Interviewer: The starting design is an antibody Fv against a MoaD/ThiS family protein from Moorella, with residues numbered sequentially along each chain.

The target is: MRIAVRYLGPASSFSNTASDVLEFDRPVSLQQVLDTITARHNYNFTPPAWALLLEGRGVANENWAGILIEADAEITILPHLSGG

The starting design is: VH: EVQLQESGPSLVKPSQTLSLTCSVTGDSIVFVQLSWIRKFPGNKLEYMGYILLPTEISYHPSLKSRISITRDTSKNQYYLQLNSVTTEDTATYYCARGIGEYWGQGTSVTVSS VL: DIVLTQSPATLSVTPGDSVSLSCRASQSVDFLFHWYQQKSHESPRLLIKYISVRASGIPSRFSGSGSGTDFTLSINSVETEDFGMYFCQQRSADPYTFGGGTKLEIK

Structure prediction before any mutation:
Amino acid sequence: MRIAVRYLGPASSFSNTASDVLEFDRPVSLQQVLDTITARHNYNFTPPAWALLLEGRGVANENWAGILIEADAEITILPHLSGG
Amino acid sequence: EVQLQESGPSLVKPSQTLSLTCSVTGDSIVFVQLSWIRKFPGNKLEYMGYILLPTEISYHPSLKSRISITRDTSKNQYYLQLNSVTTEDTATYYCARGIGEYWGQGTSVTVSS
Amino acid sequence: DIVLTQSPATLSVTPGDSVSLSCRASQSVDFLFHWYQQKSHESPRLLIKYISVRASGIPSRFSGSGSGTDFTLSINSVETEDFGMYFCQQRSADPYTFGGGTKLEIK
């Protein structure tokens, strides 16, 4: 299973790359993907400073641990701004 | 059920600004990637750009000097503005969400004197 | 820009035939590669995402394969509702690009 990660705007400065491809041999939670990113780039992307999209949709902060990714997917990390 | 619908003029004169609206029903636009794509005569598709949250906007390099994509979350709408159009901008314009799991019906725009 | 070249431009078949549509990239593309179907007077529809994953509601007769620069959409036993245009797309590099399309038409 492959997960593409896009680091948009300032996020790419903390990851030192615009993108990643992560590979897993089983379904993983969104939090496990974030832990892998932290291990790879030595920076922890956490709410509320950062927003995360799964397949182009935002993921609420409280749902990060409970969401399973069971197939190839795209994740986007970008700065979270207050207001709309 | 999520639906997208394009609206705007079907005829625009050269050198004018093309302005299109995408109206979204069935889901909020606040946390979704929102795109504009156009299809030229001859079936060529071009990805024009996207808006994602207020802070992330991406444009096709060939359009960067004259394109603007904006949104109004209170109306659940997002917009395309293309300045200084020429006959080469004649196309069917689509709005789409994410990687294209939802598309609008398309709106045909002709640029002609 | 990554140029995607689809072949053939037109494919004439009888319902029940099995077919393959080719898309070749000018440089290597990662797995962010998708197929879209567009029937006459309709919007494009996401068909296959990530080279080989069928989008929601897509029949199992559609499959995708490939890697690097060479990608294939296969339709096993074409049905009458399958006639129309097929486009490949890459999202590996900016700008995102589409192939020129393959028209699947009745023989």
């Amino acid at each position: 299973m492959r997960i593409a990660v896009r680091y948009l705007g300032p996020a790419s400065s903390f990851s030192n790359t615009a993108s990643d491809v992560l590979e897993f041999d089983r379904p993983v939670s969104l939090q496990q993907v974030l832990d892998t990113i932290t291990a790879r780039h030595n920076y922890n992307f956490t709410p509320p400073a950062w927003a995360l999209l799964l397949e182009g949709r935002g993921v609420a902060n409280e749902n990060w641990a409970g969401i399973l990714i069971e197939a190839d997917a795209e994740i986007t990390i970008l700065p979270h701004l207050s207001g709309g | 059920e999520v639906q997208l619908q394009e609206s705007g003029p079907s005829l625009v004169k050269p050198s004018q600004t093309l302005s299109l609206t995408c109206s979204v029903t069935g889901d909020s636009i606040v946390f979704v990637q929102l795109s504009w794509i156009r299809k030229f005569p001859g079936n060529k598709l071009e990805y024009m750009g996207y808006i994602l949250l207020p802070t992330e906007i991406s444009y096709h390099p060939s359009l960067k000097s004259r394109i603007s994509i904006t949104r109004d979350t209170s109306k659940n709408q997002y917009y395309l503005q293309l300045n200084s159009v020429t006959t080469e901008d004649t196309a069917t314009y689509y709005c789409a969400r994410g990687i294209g799991e939802y598309w609008g019906q398309g709106t045909s725009v002709t640029v002609s004197s | 820009d990554i140029v995607l070249t689809q072949s053939p431009a037109t494919l004439s078949v009888t319902p029940g035939d099995s077919v393959s549509l080719s898309c070749r990239a000018s440089q290597s593309v990662d797995f962010l590669f998708h197929w879209y179907q567009q029937k006459s007077h309709e919007s494009p529809r996401l068909l296959i995402k990530y080279i080989s994953v069928r989008a929601s509601g897509i029949p199992s007769r559609f499959s995708g394969s490939g890697s690097g620069t060479d990608f294939t959409l296969s339709i096993n036993s074409v049905e009458t509702e399958d006639f129309g245009m097929y486009f490949c797309q890459q999202r590996s590099a900016d700008p995102y690009t589409f192939g020129g399309g393959t028209k699947l038409e009745i023989k």

How does it sit?

Designer: The heavy chain grips the target's Gly56–Gly58 loop through backbone hydrogen bonds, and its CDR-H2 covers target Leu8, Leu53 and Leu78. The light chain rests on the target's first strand and around Glu55 and Asp72–Glu74. Both chains hydrogen-bond to target Arg6. All structures and binding effects here come from computer modelling, with nothing measured.

Interviewer: What happens with light Y50R and light Y96V together?

Designer: They are predicted to destabilize the complex severely. In the parent, the best design so far, light Tyr50 hydrogen-bonds to target Glu55 and the Glu74 backbone, and light Tyr96 to target Arg6. The mutant cannot be placed reliably, so neither replacement can be singled out.

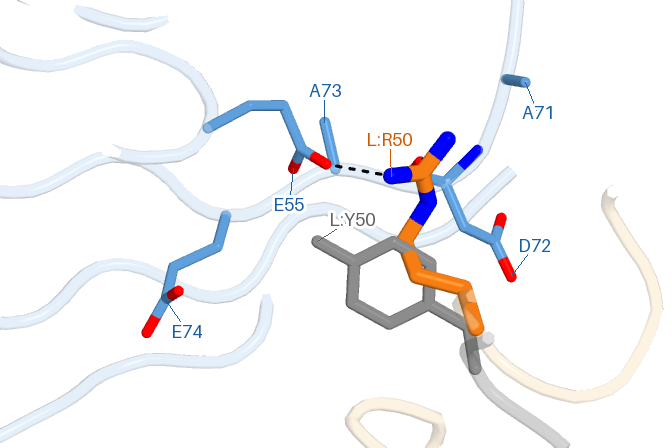
Light Y50R near target Glu55 and Asp72–Glu74, with the old side chain gray, the new one orange and target residues blue. Throughout, dashed lines are the polar contacts of just the one model drawn; a bond that most other predictions lack is treated as absent in the text.

Interviewer: And light F31Y with light Y96F?

Designer: Computed binding goes down. Light Phe31 lies across target Arg2, Ile3, Ala4, Val21 and Asp72. This pair adds a hydroxyl there and removes the one bonded to target Arg6. Either could matter, and the mutant's position is uncertain.

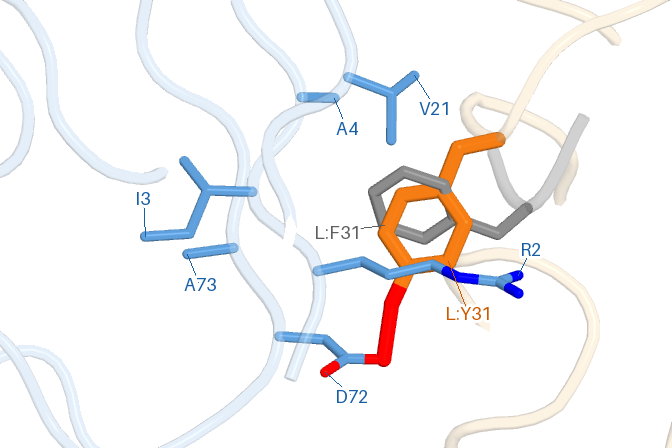
Light F31Y with target Arg2, Ile3, Ala4, Val21 and Asp72.

Interviewer: What about heavy I99R plus light V53S?

Designer: Predicted binding is essentially unchanged. Heavy Arg99 leans on target Glu55, which isoleucine only grazes, while light Ser53 gives up a faint contact with target Asp72. Target Arg6 trades a hydrogen bond from heavy Gln33 for a salt bridge with light Asp94. The parent stays.

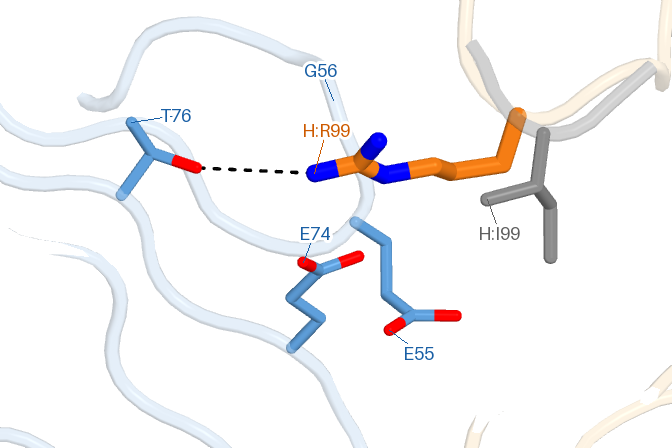
Heavy I99R with target Glu55, Gly56 and Glu74.

Interviewer: How does heavy Y50M fare?

Designer: It is computed to be unfavorable. Heavy Tyr50 hydrogen-bonds to target Arg6, and methionine has neither its hydroxyl nor its ring. That is a plausible cause, though the mutant has no dependable placement.

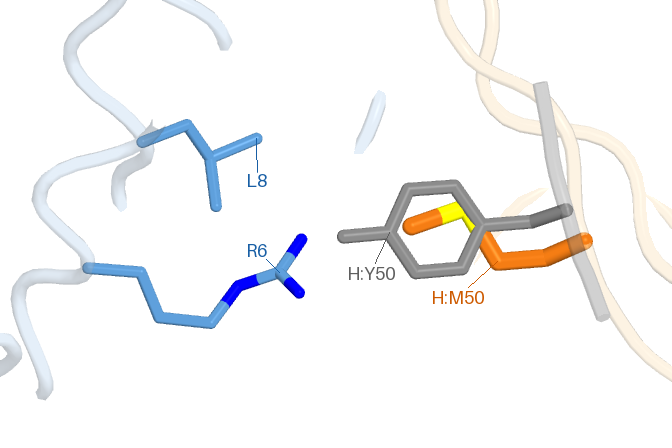
Heavy Y50M beside target Arg6 and Leu8.

Interviewer: And heavy E56R?

Designer: It is predicted to impair binding. Heavy Glu56 rests against target Leu8 and Leu78. Where arginine would sit is unclear, but a long, positively charged side chain presumably suits those leucines poorly.

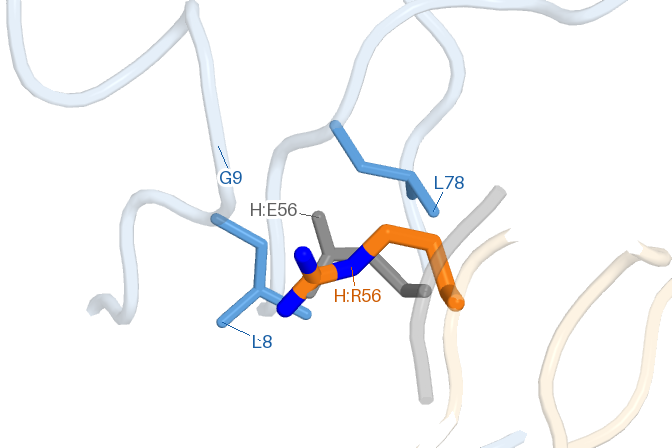
Heavy E56R with target Leu8, Gly9 and Leu78.

Interviewer: What comes of heavy V32T with heavy T55Y?

Designer: Computed binding goes down sharply. Heavy Val32 contacts target Arg57, and heavy Thr55 contacts target Leu81. Added polarity at the first or bulk at the second may be responsible, but the modelled arrangement is too uncertain to tell.

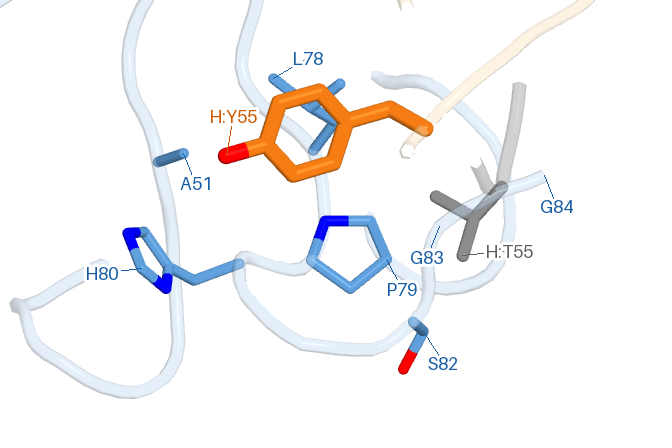
Heavy T55Y near target Ala51, Leu78, Pro79 and His80.

Interviewer: What does heavy L52F do?

Designer: It is predicted to destabilize the complex greatly. Heavy Leu52 nestles against target Leu53 and Leu78. Phenylalanine is also hydrophobic, so I suspect its rigid ring doesn't fit, though no trustworthy structure shows that.

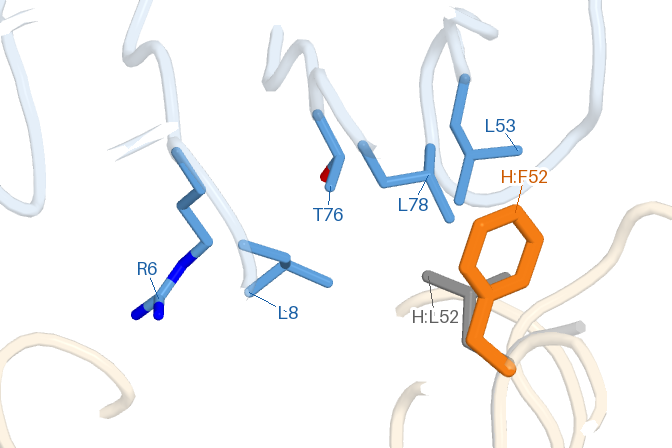
Heavy L52F among target Leu8, Leu53 and Leu78.

Interviewer: And next door, heavy L53H?

Designer: It is computed to be about neutral. Histidine keeps the contact with target Leu78 and adds Leu81, while heavy Leu52 loses target Leu53. These changes may cancel, and the parent remains.

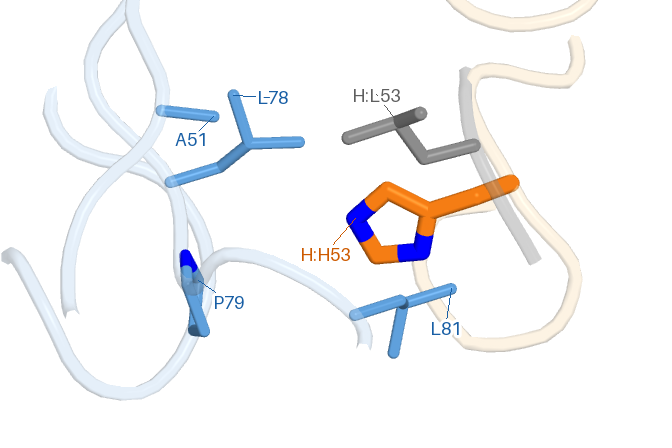
Heavy L53H with target Leu78, Pro79 and Leu81.

Interviewer: How about heavy E56Y?

Designer: It is predicted to stabilize the complex greatly, and becomes the parent. Tyrosine meets the same target Leu8 and Leu78, but an aromatic face probably covers them better than a charged side chain. Elsewhere, light Arg91 and Asp94 gain salt bridges to target Glu74 and Arg6 respectively, while heavy Gln33 loses its bond to Arg6.

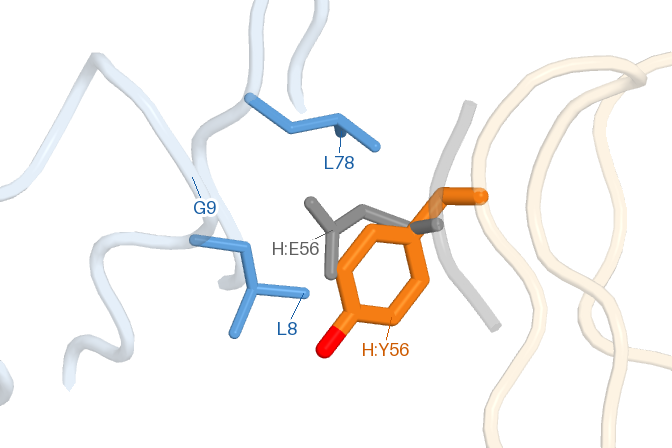
Heavy E56Y with target Leu8, Gly9 and Leu78.

Interviewer: What follows from light S92R?

Designer: Computed binding goes up, and this replacement is carried forward too. Serine makes no lasting contact, and arginine only brushes target Ser19. Light Asp30 gains a contact with target Val21, while light Asp94 loses its salt bridge. The contacts don't really explain the gain.

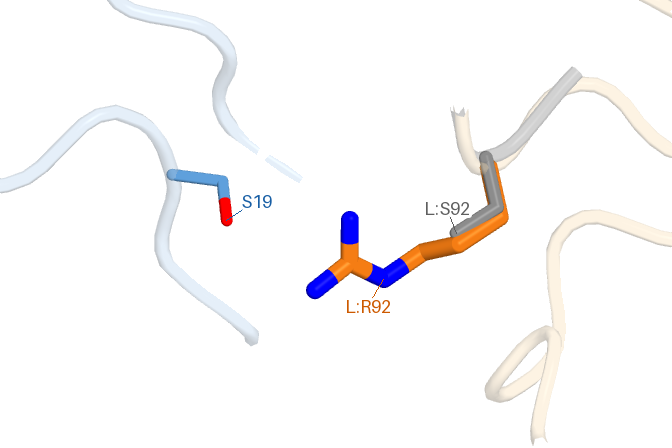
Light S92R near target Ser19.

Interviewer: And light L32K?

Designer: It is computed to be highly unfavorable. Lysine keeps leucine's contact with target Ala4 and forms a salt bridge to target Glu74. However, light Arg91 loses its own bridge to Glu74, and heavy Tyr56 loses target Leu78. The new charge seems merely to displace an existing partner, perhaps at the cost of being buried.

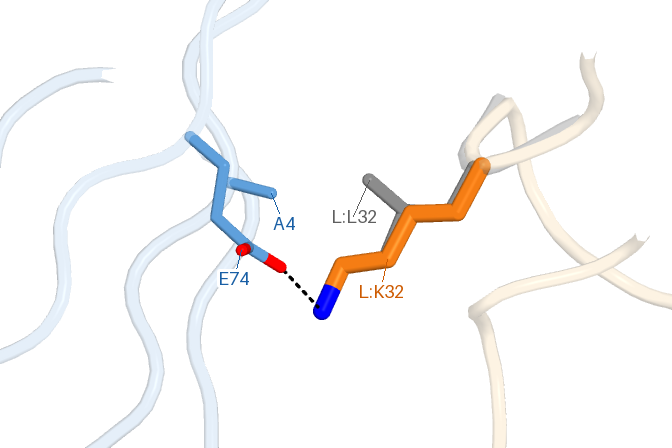
Light L32K with target Ala4 and Glu74.

Interviewer: What about heavy Y56F together with heavy G98E?

Designer: The pair is predicted to improve binding, making this mutant the parent. Heavy Phe56 still covers target Leu8 and Leu78, so the hydroxyl looks dispensable. Heavy Gly98 only skims target Glu55 and Gly56, whereas glutamate lies along target Arg57 and forms a salt bridge with it. Heavy Gln33 also regains its bond to target Arg6. The credit cannot be divided between the replacements.

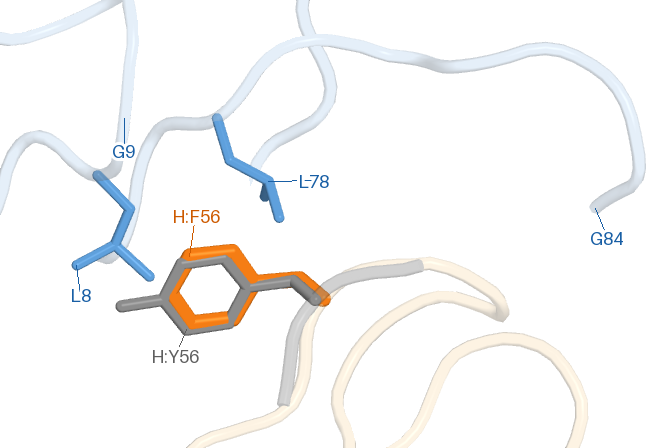
Heavy Y56F with target Leu8, Gly9 and Leu78.

Interviewer: And heavy F56L with light Y96L?

Designer: Computed binding goes down. Heavy Leu56 reaches target Leu78 but misses Leu8, and light Leu96 drops the hydrogen bond to target Arg6. Heavy-chain contacts with target Gly56 and Gly58 thin out as well. Losing either ring could be the cause.

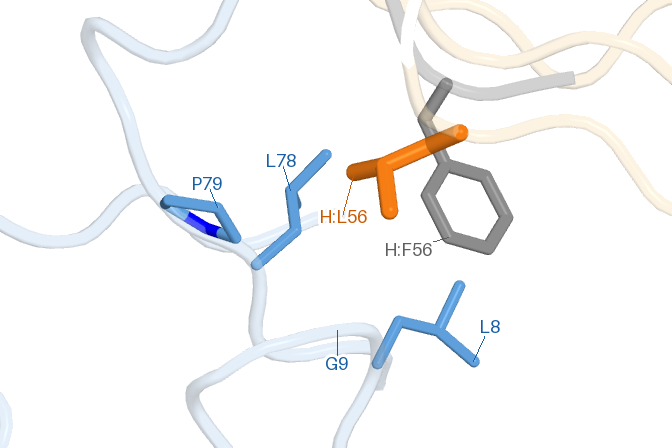
Heavy F56L with target Leu8, Leu78 and Pro79.

Interviewer: How do heavy R97T and heavy I99K fare together?

Designer: They are predicted to impair binding badly. Threonine removes a positive charge near target Arg57, and lysine exchanges isoleucine's contact with target Glu55 for a salt bridge to Glu74. But heavy Glu98 loses Arg57 and ends up near the negative Glu74, which suggests an unhelpful rearrangement of CDR-H3.

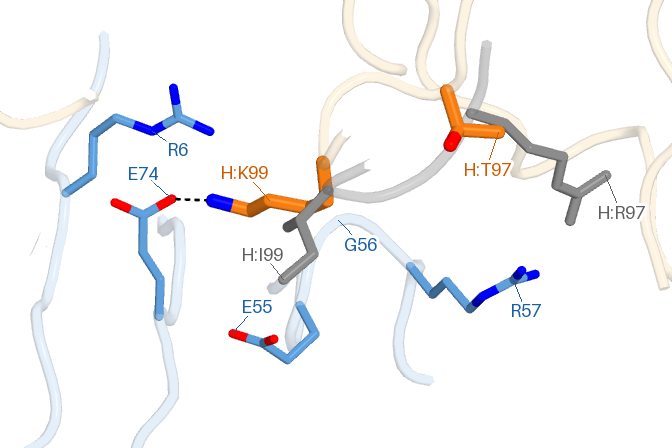
Heavy I99K and heavy R97T near target Glu55, Arg57 and Glu74.

Interviewer: What does light F31Y do by itself?

Designer: It is computed to be unfavorable. Tyrosine gains hydrogen bonds to target Arg2 and Asp72 but no longer lies against Ile3 and Ala4, and heavy Tyr50 loses its bond to target Arg6. Phenylalanine's broad contact appears to be worth more than the new polar bonds.

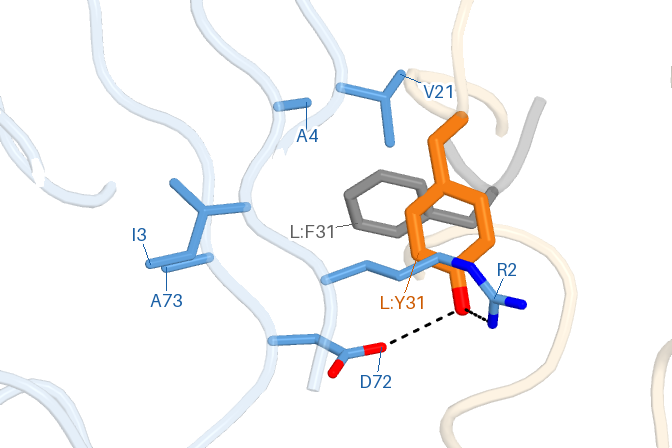
Light F31Y with target Arg2, Ile3, Ala4, Val21 and Asp72.

Interviewer: And heavy R97K?

Designer: Computed binding hardly moves, so the parent stays. Lysine keeps a positive charge near target Arg57. Heavy Val32 gains contact with that arginine as heavy Glu98 loses some, though its salt bridge survives.

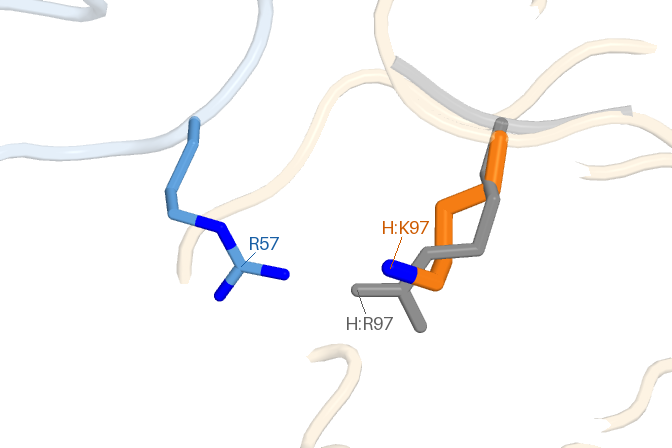
Heavy R97K beside target Arg57.

Interviewer: What about heavy Y50L with light Y50P?

Designer: They are predicted to destabilize the complex strongly. Heavy Leu50 cannot hydrogen-bond to target Arg6, and heavy Gln33 lets go of it too. Light Pro50 retains only target Asp72, abandoning Glu55, Ala73 and Glu74. Both losses probably contribute.

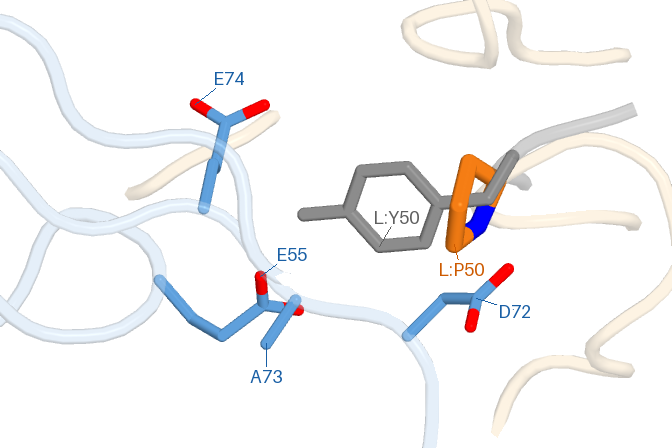
Light Y50P with target Glu55 and Asp72–Glu74.

Interviewer: Which design comes out best overall?

Designer: The one carrying heavy E56F, heavy G98E and light S92R. Its interface is confidently modelled, and it is predicted to bind far better than the start.

Its sequence is: VH: EVQLQESGPSLVKPSQTLSLTCSVTGDSIVFVQLSWIRKFPGNKLEYMGYILLPTFISYHPSLKSRISITRDTSKNQYYLQLNSVTTEDTATYYCAREIGEYWGQGTSVTVSS VL: DIVLTQSPATLSVTPGDSVSLSCRASQSVDFLFHWYQQKSHESPRLLIKYISVRASGIPSRFSGSGSGTDFTLSINSVETEDFGMYFCQQRRADPYTFGGGTKLEIK

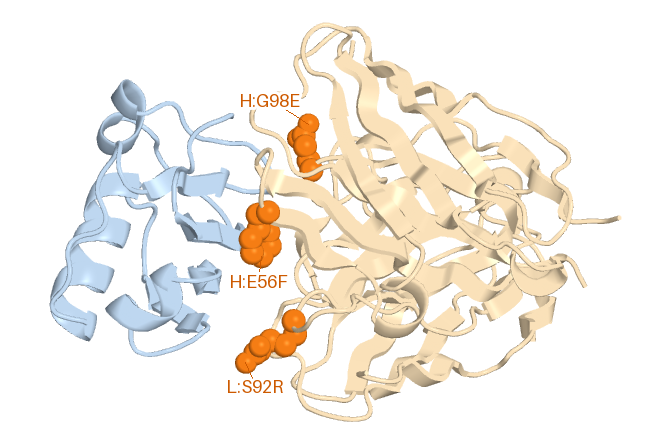
The whole final complex, with the target pale blue, the binder pale orange and side chains that differ from the start as orange spheres.

Interviewer: So what does this target want from a binder?

Designer: The predictions favor an aromatic ring at heavy 56 over target Leu8 and Leu78, leucine at heavy 52, and phenylalanine at light 31 with leucine at light 32 against the target's first strand. They favor keeping the tyrosines at heavy 50 and light 96 for target Arg6, and at light 50 for Glu55 and Glu74, although only heavy 50 is ever replaced alone. Glutamate at heavy 98 complements target Arg57 as part of a favorable pair, and arginine at light 92 helps for unclear reasons.

They disfavor charge at heavy 56 or light 32, phenylalanine at heavy 52 and a hydroxyl at light 31. A new salt bridge or hydrogen bond is not expected to help when it costs contacts the interface already has.